# Antibody recognition of a LytTr domain protein

The target is a LytTr DNA-binding domain-containing protein from *Dokdonia*, possibly represented here by a single domain.

Target sequence: MDHKVSDNSKKSIECLYGKIAFPLQKGFRFEDISDIQYIIANGSYSKVYFRNQKQLLVSKNLKFYELKLWDREFMRIHPSTLINFNYIKELDRSEGGSVIMQDGKQLPISRQKRLELEALIRENS

The binder is an antibody Fv, with heavy (HC) and light (LC) chains each numbered sequentially.

Starting sequence: VH: QVQLVQSGAEVVKPGASVKVSCKASGYTYNKMVIHWVRQAPGQGLEWIGSIYNFVDEKNYAQKFQGRATLTVDTSISTAYMELSRLRSDDTAVYYCTRPERGPDNLLAVWGKGTTVTVSS VL: DIVMTQTPLSLSVTPGQPASISCKSSQSLLYDDGNTYLSWYLQKPGQSPQSLIYKVSNRDSGVPDRFSGSGSGTDFTLKISRVEAEDVGVYYCGQNIELTGTFGSGTKVEIK

A model of the two together, with the target as the first chain:
């Protein structure tokens, strides 16, 4: 049938599909999912790192974002760390394994998660 | 594209257990999300629980806590719902469901259902 | 558990006429992420349920634009602007503010 975006309701949904809302004290901040490099646990909070050096501290734990981003190119590589694998610069196998992100940050990865990540990269490249 | 293929009909005795399977396609990144819903004859829909394999998350409606067990085998892309200590009022069609895109439409895709009949 | 109350329980509609179904929840369905988690489903005779609308007003893929959803907080409405023969079935509202949810009792829509 008509796949053209002439339905304003459908168009609005697709415009928001690539965004995620981060809670603030009195509202939400909408960010493009594609701008998120990685998210690191900070106690019961999470710290979100964006491609432009921007950071955001949010009062949701890492599991909350893992669930919100389930169908995206994110992976929990360590109990403390959720990465967008579109921002991986290097996968380093030395000294227990680590992931180097585009901003230069070196993040620990467990052996099991490293094997999973390598498999996903091969499947999706 | 996205399909959910469920196991065939079961006839079981009261007090027994039943295990329904749901083979799911279209998942990426080794992440599976499956919800389970049942419908007794002539009745409405009843949510049983959900499993999110990538966060070690299994959720059960209170009515099914302790009787329902949800598992996933990612190597064959199959989810399972096991219901124990069956009673006659567990006779129902059991559906598996999943989201198709994003976290917001949780029951976007529905299996054809598995009829479980509890008969003495 | 959040109780979902649907009215009417059944509805007989002349083809081409509008239909409206109400769904009320026992507590707000607005979640702390700013979204309202109210969905509508249709179960046609002899079939599995199918998704129609999620997050109050978003039509699922392939759902005709004669279906529209509205509401906020605890009060929600599904409207069919012009009922067709293929719209016959039982309509359910459901909430999923958590990772499980609850359904309304259903509204049977028939053509008279």
């Amino acid at each position: 049938m008509d796949h053209k975006v002439s339905d304003n309701s459908k168009k609005s949904i697709e415009c928001l599909y690539g965004k995620i809302a981060f809670p603030l004290q009195k509202g939400f901040r909408f960010e493009d999912i594609s701008d998120i490099q990685y998210i690191i646990a900070n106690g019961s909070y999470s710290k979100v790192y964006f491609r432009n050096q921007k950071q955001l501290l949010v009062s949701k734990n890492l599991k909350f974002y893992e669930l919100k981003l389930w169908d995206r190119e994110f992976m929990r590589i360590h109990p403390s760390t959720l990465i967008n694998f579109n921002y991986i610069k290097e996968l380093d196998r030395s000294e227990g394994g680590s992931v180097i992100m585009q901003d230069g940050k070196q993040l620990p990865i467990s052996r099991q998660k490293r094997l999973e990540l390598e498999a996903l990269i091969r499947e999706n490249s | 594209q996205v399909q959910l293929v469920q196991s065939g009909a079961e006839v079981v005795k009261p007090g027994a257990s039943v295990k329904v399977s749901c083979k799911a396609s279209g998942y990426t990144y080794n992440k599976m999300v499956i919800h389970w819903v049942r419908q007794a004859p002539g009745q409405g829909l009843e949510w049983i629980g959900s499993i999110y394999n990538f966060v070690d998350e299994k959720n059960y409606a209170q009515k099914f806590q302790g009787r329902a067990t949800l598992t996933v085998d990612t190597s064959i892309s199959t989810a399972y719902m096991e219901l124990s200590r069956l009673r006659s009022d567990d006779t129902a069609v059991y559906y598996c469901t999943r989201p198709e895109r994003g976290p917001d439409n949780l029951l976007a895709v529905w299996g054809k259902g598995t009829t479980v009949t509890v008969s003495s | 558990d959040i109780v979902m109350t649907q009215t009417p329980l059944s509805l007989s509609v002349t083809p081409g006429q509008p239909a409206s179904i109400s769904c009320k929840s026992s507590q707000s369905l607005l979640y702390d992420d700013g979204n309202t988690y109210l969905s509508w489903y249709l179960q046609k005779p002899g079939q599995s349920p199918q998704s129609l609308i999620y997050k109050v007003s978003n039509r699922d893929s392939g759902v005709p634009d004669r279906f529209s959803g509205s509401g906020s907080g605890t009060d929600f409405t599904l409207k069919i602007s012009r009922v067709e023969a293929e719209d016959v079935g039982v309509y359910y509202c459901g909430q999923n503010i958590e990772l499980t949810g609850t359904f309304g009792s259903g509204t049977k829509v028939e053509i008279k």

The site follows a target helix bearing Lys63, Phe64, Glu66, Leu67 and Lys68 into a loop running from Trp70 to Glu73. Target Lys60 lies at one end of the site, and Phe85 and Leu120 at the other. Nothing here is measured in a laboratory: structures and effects alike are computed predictions. Each mutant is built on, and compared with, the parent sequence, meaning the best design so far.

## CDR-L2 and the helix face

The first mutant is LC Ser61→Arg, and the predicted verdict is an improved binder. Neither side chain, in CDR-L2, holds a steady contact with the target. The pose shifts, and HC Tyr27 and Gly102 lose contact with target Trp70, as HC Pro103 does with target Lys68. These contacts do not explain the gain. Arg61 joins the parent sequence.

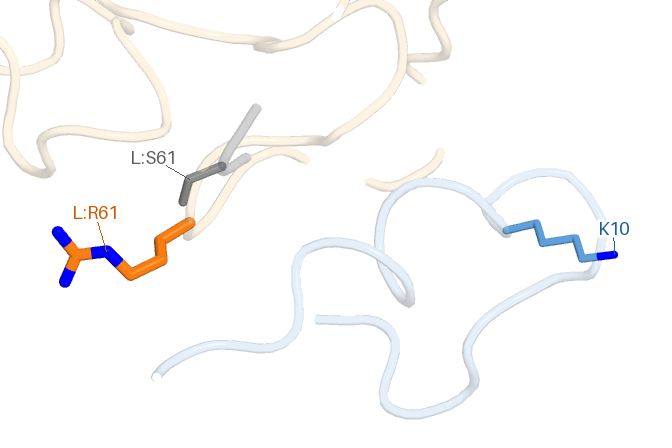
LC Ser61→Arg near target Lys10, with the old side chain gray, the new one orange and target residues blue. Dashes in these pictures mark polar contacts in a single prediction; some don't hold up in repeat predictions, and the text doesn't count them.

Adding HC Phe54→Tyr and HC Arg101→Lys should make binding weaker. In CDR-H2, Tyr54 keeps the ring's packing against target Glu66, Leu67 and Trp70 and adds a hydrogen bond to the Leu67 backbone. Position 101, in CDR-H3, only grazes target Trp70 and Asp71 with either side chain. An extra hydrogen bond need not repay the cost of stripping water from a hydroxyl, though either mutation could be responsible.

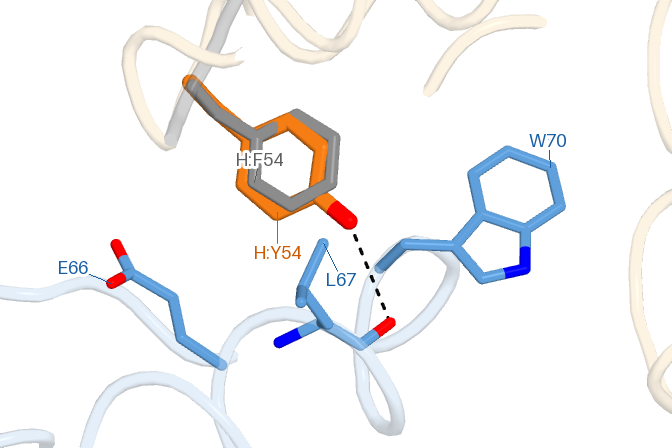
HC Phe54→Tyr with target Glu66, Leu67 and Trp70.

## The Trp70 loop and the helix flank

The mutant with HC Thr28→Ile and LC Asp32→Glu is thought to be better able to bind the target. Thr28, in CDR-H1, has no steady contact, whereas Ile28 packs against target Arg72 and Glu73, whose aliphatic stems can suit a nonpolar partner. In CDR-L1, Glu32 preserves the salt bridge to target Lys60. As the pose shifts, HC Tyr27 returns to target Trp70 and HC Tyr29 loses its hydrogen bond to target Glu73. The new packing plausibly helps, but neither mutation is isolated. Both are carried forward.

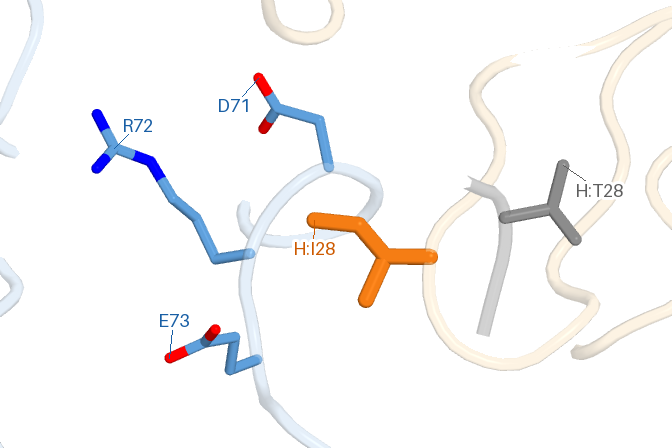
HC Thr28→Ile with target Asp71, Arg72 and Glu73.

For HC Tyr52→His with LC Gly34→Arg, the predicted verdict is a greatly impaired binder. The smaller, more polar histidine in CDR-H2 nearly loses tyrosine's contact with target Leu67. Arg34, in CDR-L1, packs against target Phe28, which glycine only brushes, and the pose shifts. Either poorer cover of the leucine or the loss of glycine's backbone freedom could outweigh that new contact.

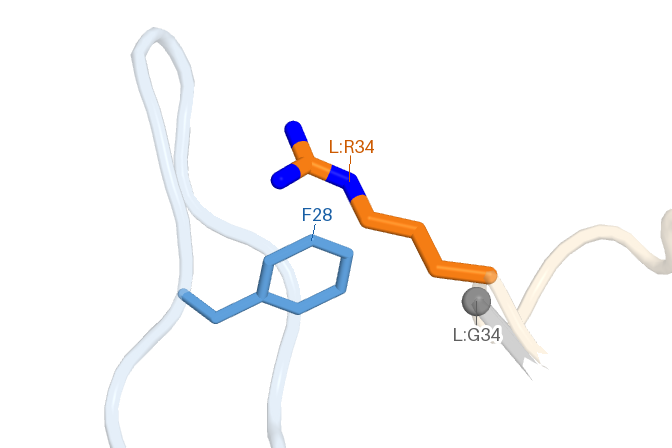
LC Gly34→Arg with target Phe28.

Combining HC Asn53→Ser with HC Arg101→Lys should weaken binding. Position 53, in CDR-H2, has no steady target contact before or after. Arg101 now rests against target Tyr17, as does its lysine replacement. HC Asp104 gains a salt bridge to target Lys68, but packing is lost between HC Glu57 and target Lys63, and between LC Asp33 and target Phe64. The damage may therefore be indirect.

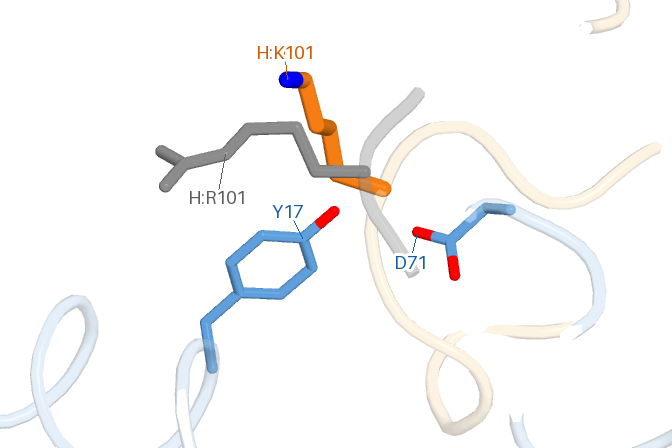
HC Arg101→Lys with target Tyr17 and Asp71.

The LC Tyr31→Asp mutant is expected to bind about as well as the parent sequence. This CDR-L1 position trades a glancing contact with target Phe64 for a salt bridge to target Lys68. That lysine already pairs with LC Asp33, so another carboxylate may add little. The parent sequence keeps Tyr31.

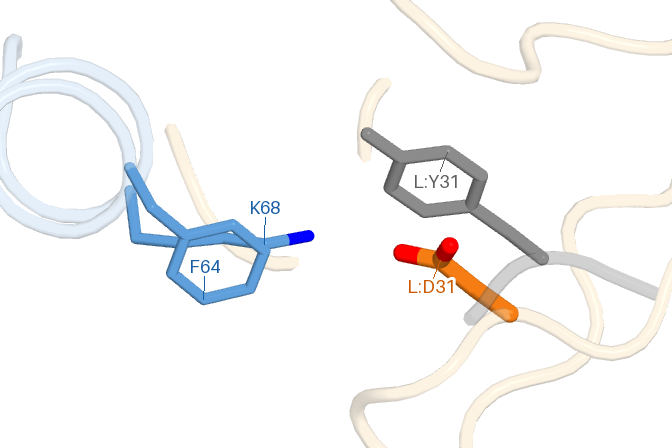
LC Tyr31→Asp with target Phe64 and Lys68.

## CDR-H3 and its neighbors around Trp70

Next comes HC Arg98→Ile with HC Pro99→Trp, and the computed verdict is a severely impaired binder. In the parent sequence, Pro99 packs against target Trp70 and Arg98 skims it. The mutant cannot be placed on the target with confidence, so its contacts are unknown. Proline offers a compact nonpolar surface and restrains the backbone, and both properties may matter at the base of CDR-H3.

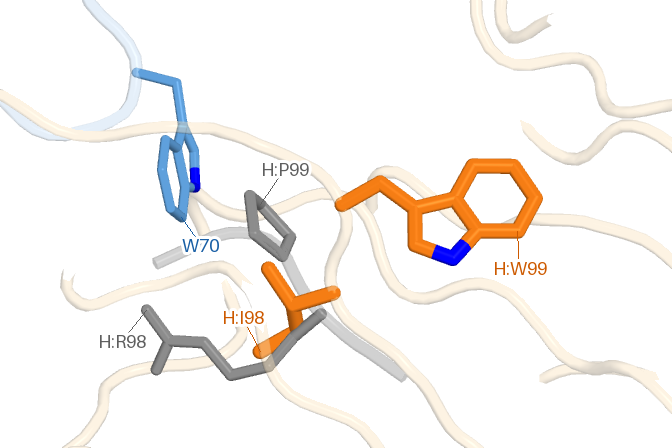
HC Pro99→Trp and HC Arg98→Ile with target Trp70, the mutant laid onto the parent's pose.

Introducing HC Ile28→Glu and HC Pro99→Phe should make binding far weaker. Again no reliable pose emerges. The mutations replace the proline against target Trp70 and the isoleucine against target Arg72 and Glu73. A carboxylate might be unwelcome near target Asp71 and Glu73, but the loss of proline could also account for the result.

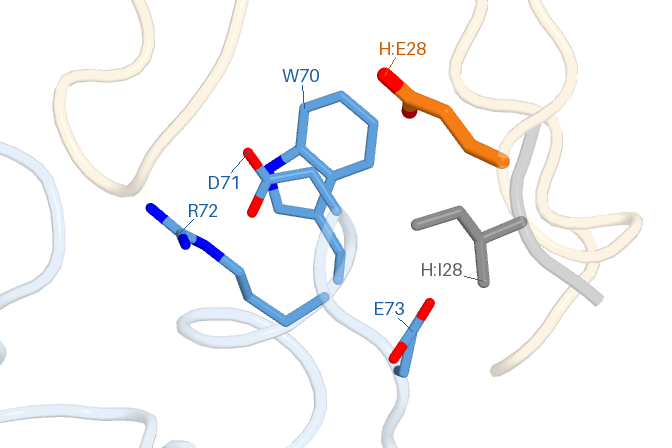
HC Ile28→Glu with target Trp70, Asp71, Arg72 and Glu73.

The mutant with HC Arg101→Leu and LC Val56→Ser is thought to be less able to bind. Leucine only brushes target Tyr17, which arginine packs against, and nearby Asp71. Position 56, in CDR-L2, has no steady contact in either form. The pose shifts, and once more the HC Asp104 salt bridge appears while packing on target Lys63 and Phe64 thins. Arginine's long side chain and flat guanidinium group may suit this spot beside an aromatic ring.

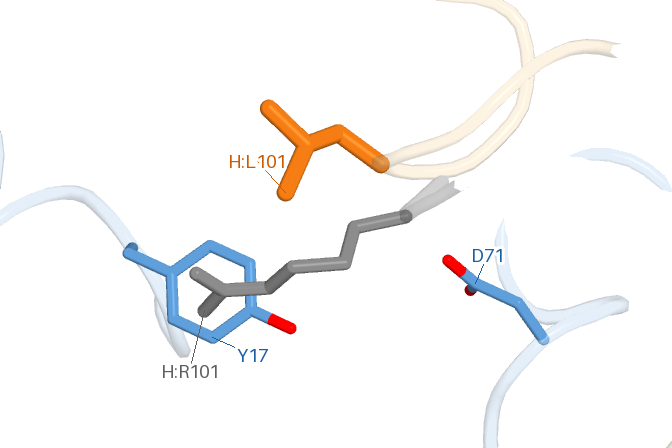
HC Arg101→Leu with target Tyr17 and Asp71, the old binder laid onto the new pose.

For HC Ile28→Thr with HC Arg101→Lys, the predicted verdict is a greatly impaired binder. The restored threonine gives up the packing on target Arg72 and Glu73 and merely grazes Asp71. Lys101 still meets target Tyr17, while HC Val55 loses target Lys63. Other mutants containing Lys101 lose less, which suggests, without proving, that Ile28 contributes.

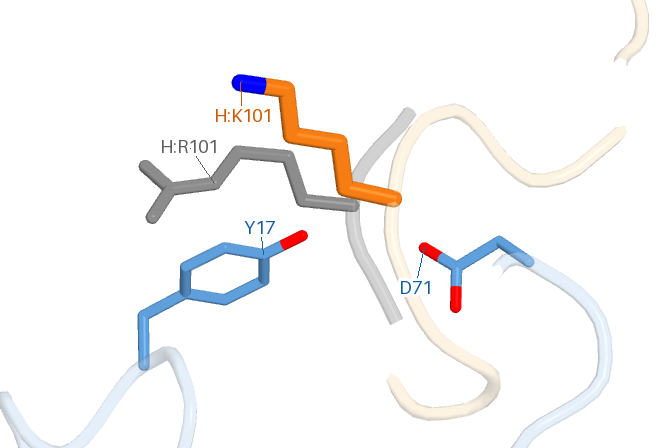
HC Arg101→Lys with target Tyr17 and Asp71.

## The Phe85 patch and the helix

Adding HC Tyr29→Leu and HC Tyr52→Phe should leave binding about the same. In CDR-H1, Leu29 retains the contacts with target Glu73, Phe85 and Leu120 and also reaches Phe74. Phe52 covers target Leu67 as tyrosine does. Unless opposing effects cancel, both positions seem to need nonpolar surface more than a hydroxyl. Neither mutation is kept.

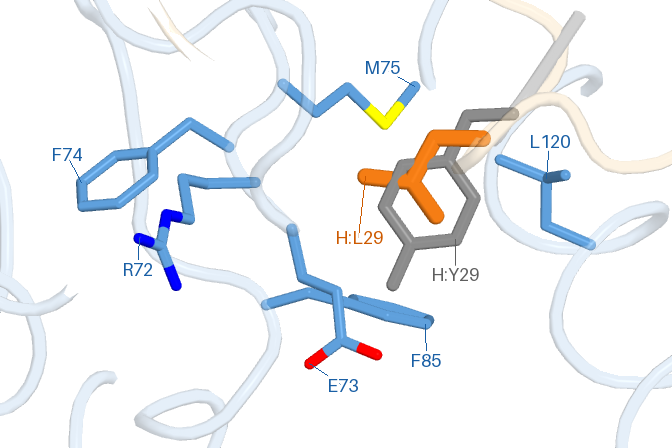
HC Tyr29→Leu with target Arg72, Glu73, Phe74, Met75, Phe85 and Leu120.

The mutant with HC Phe54→Leu and HC Pro99→Thr is thought to be much less able to bind. Both original residues pack against target Trp70, and Phe54 also covers target Glu66 and Leu67. Without them, the prediction finds no convincing pose. Threonine is far smaller than the aromatics tried at position 99, so crowding is unlikely to be the whole story, although every proline replacement comes with a second mutation.

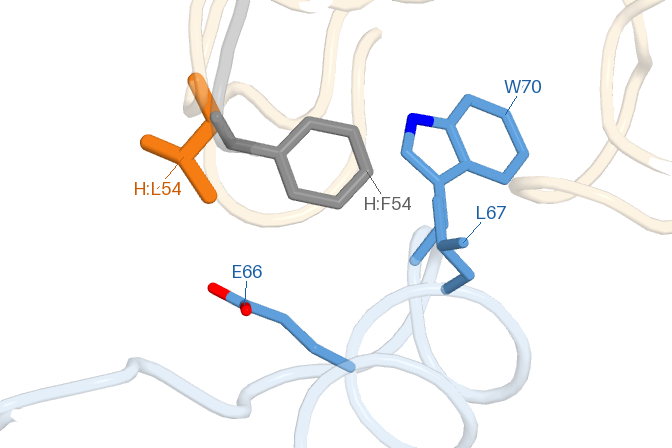
HC Phe54→Leu with target Glu66, Leu67 and Trp70, the mutant laid onto the parent's pose.

With HC Ile28→Val and LC Asp33→Asn, the computed verdict is an impaired binder. The shorter valine only skims the target loop from Trp70 to Glu73. Neutral Asn33, in CDR-L1, loses the salt bridge to target Lys68 and the packing on Phe64, keeping faint contact with Lys68 and Phe28. The pose shifts, and HC Arg101 leaves target Tyr17. Reduced reach and lost charge may both contribute.

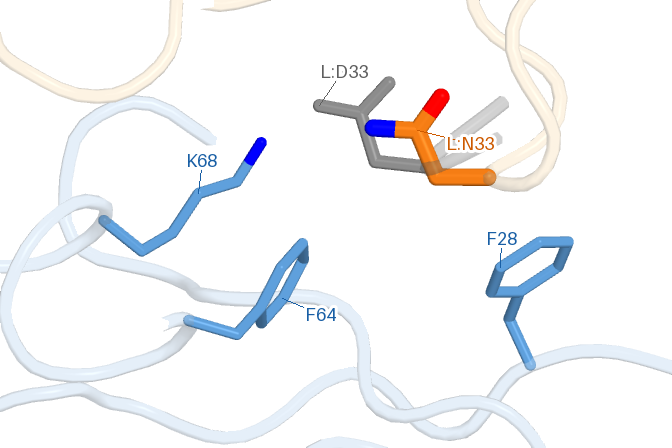
LC Asp33→Asn with target Phe28, Phe64 and Lys68.

Making HC Phe54→Val together with LC Glu32→Asp should weaken binding. Valine still meets target Glu66 but no longer reaches Leu67 or Trp70. The restored Asp32 keeps the salt bridge to target Lys60, so the missing ring is the more visible explanation.

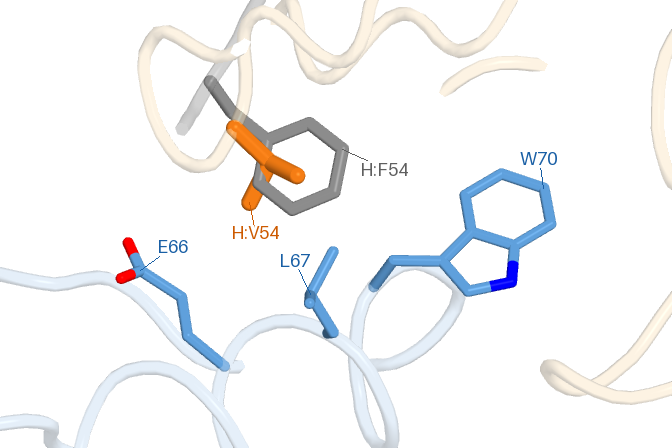
HC Phe54→Val with target Glu66, Leu67 and Trp70.

## CDR-H1 and CDR-L2

The mutant with HC Tyr29→Arg and LC Ser57→Thr is thought to be less able to bind. Arg29 keeps only target Leu120, giving up Glu73 and Phe85. Its neighbors also lose their hold: HC Tyr27 on target Trp70, and HC Ile28 and Lys31 on target Arg72. Position 57, in CDR-L2, has no steady contact either way. A charged side chain probably fits this largely nonpolar patch poorly.

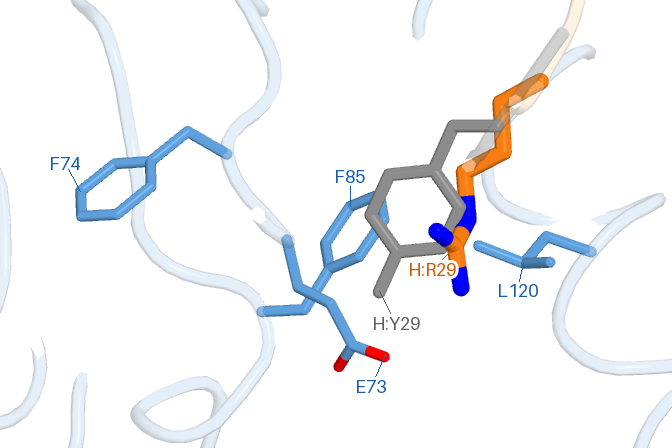
HC Tyr29→Arg with target Glu73, Phe74, Phe85 and Leu120.

For HC Tyr29→Phe with LC Arg59→Tyr, the predicted verdict is an improved binder. Phe29 keeps target Glu73, Phe85 and Leu120 and adds Phe74 and Met75. In CDR-L2, Tyr59 brushes target Lys10, where arginine has no steady contact. A ring without a hydroxyl may settle into the patch more fully than tyrosine and cover more of it than leucine, although Tyr59 could share the credit. Both mutations are kept.

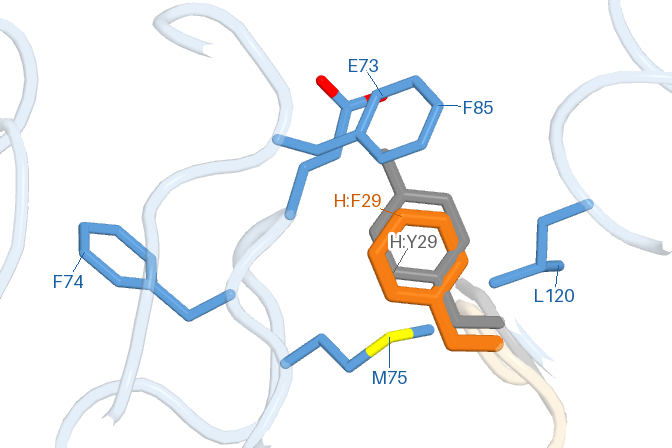
HC Tyr29→Phe with target Glu73, Phe74, Met75, Phe85 and Leu120.

## The interface as a whole

This last mutant is the best design, carrying HC Thr28→Ile and Tyr29→Phe with LC Asp32→Glu, Arg59→Tyr and Ser61→Arg. It is predicted to bind far better than the starting design, with moderate confidence in the modelled interface.

Final sequence: VH: QVQLVQSGAEVVKPGASVKVSCKASGYIFNKMVIHWVRQAPGQGLEWIGSIYNFVDEKNYAQKFQGRATLTVDTSISTAYMELSRLRSDDTAVYYCTRPERGPDNLLAVWGKGTTVTVSS VL: DIVMTQTPLSLSVTPGQPASISCKSSQSLLYEDGNTYLSWYLQKPGQSPQSLIYKVSNYDRGVPDRFSGSGSGTDFTLKISRVEAEDVGVYYCGQNIELTGTFGSGTKVEIK

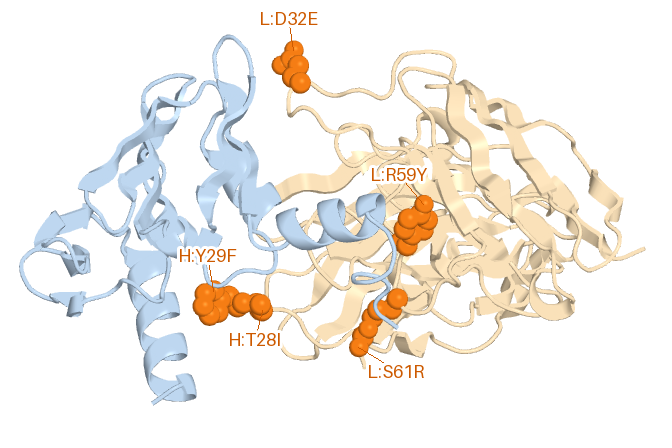
The final complex, with the target pale blue, the binder pale orange and side chains that differ from the start shown as orange spheres.

The predictions favor nonpolar packing around target Trp70 and Leu67, with proline at HC 99, phenylalanine at HC 54, and tyrosine or phenylalanine at HC 52. In CDR-H1, they favor isoleucine at HC 28 along the target loop and phenylalanine at HC 29 in the Phe85 patch, while HC Lys31 hydrogen-bonds to the target backbone. The modelled light chain supplies acids, Glu32 for target Lys60 and Asp33 for target Lys68. Arginine is preferred at HC 101 and, for reasons the contacts leave unclear, at LC 61.

The predictions disfavor mutants that replace HC Pro99, Phe54 or Arg101, shorten or charge HC 28, put arginine at HC 29, pair HC His52 with LC Arg34, or neutralize LC Asp33. Most of this evidence comes from paired mutations, so individual preferences remain inferences. Overall, close nonpolar fit appears to serve this target better than extra hydrogen bonds or salt bridges.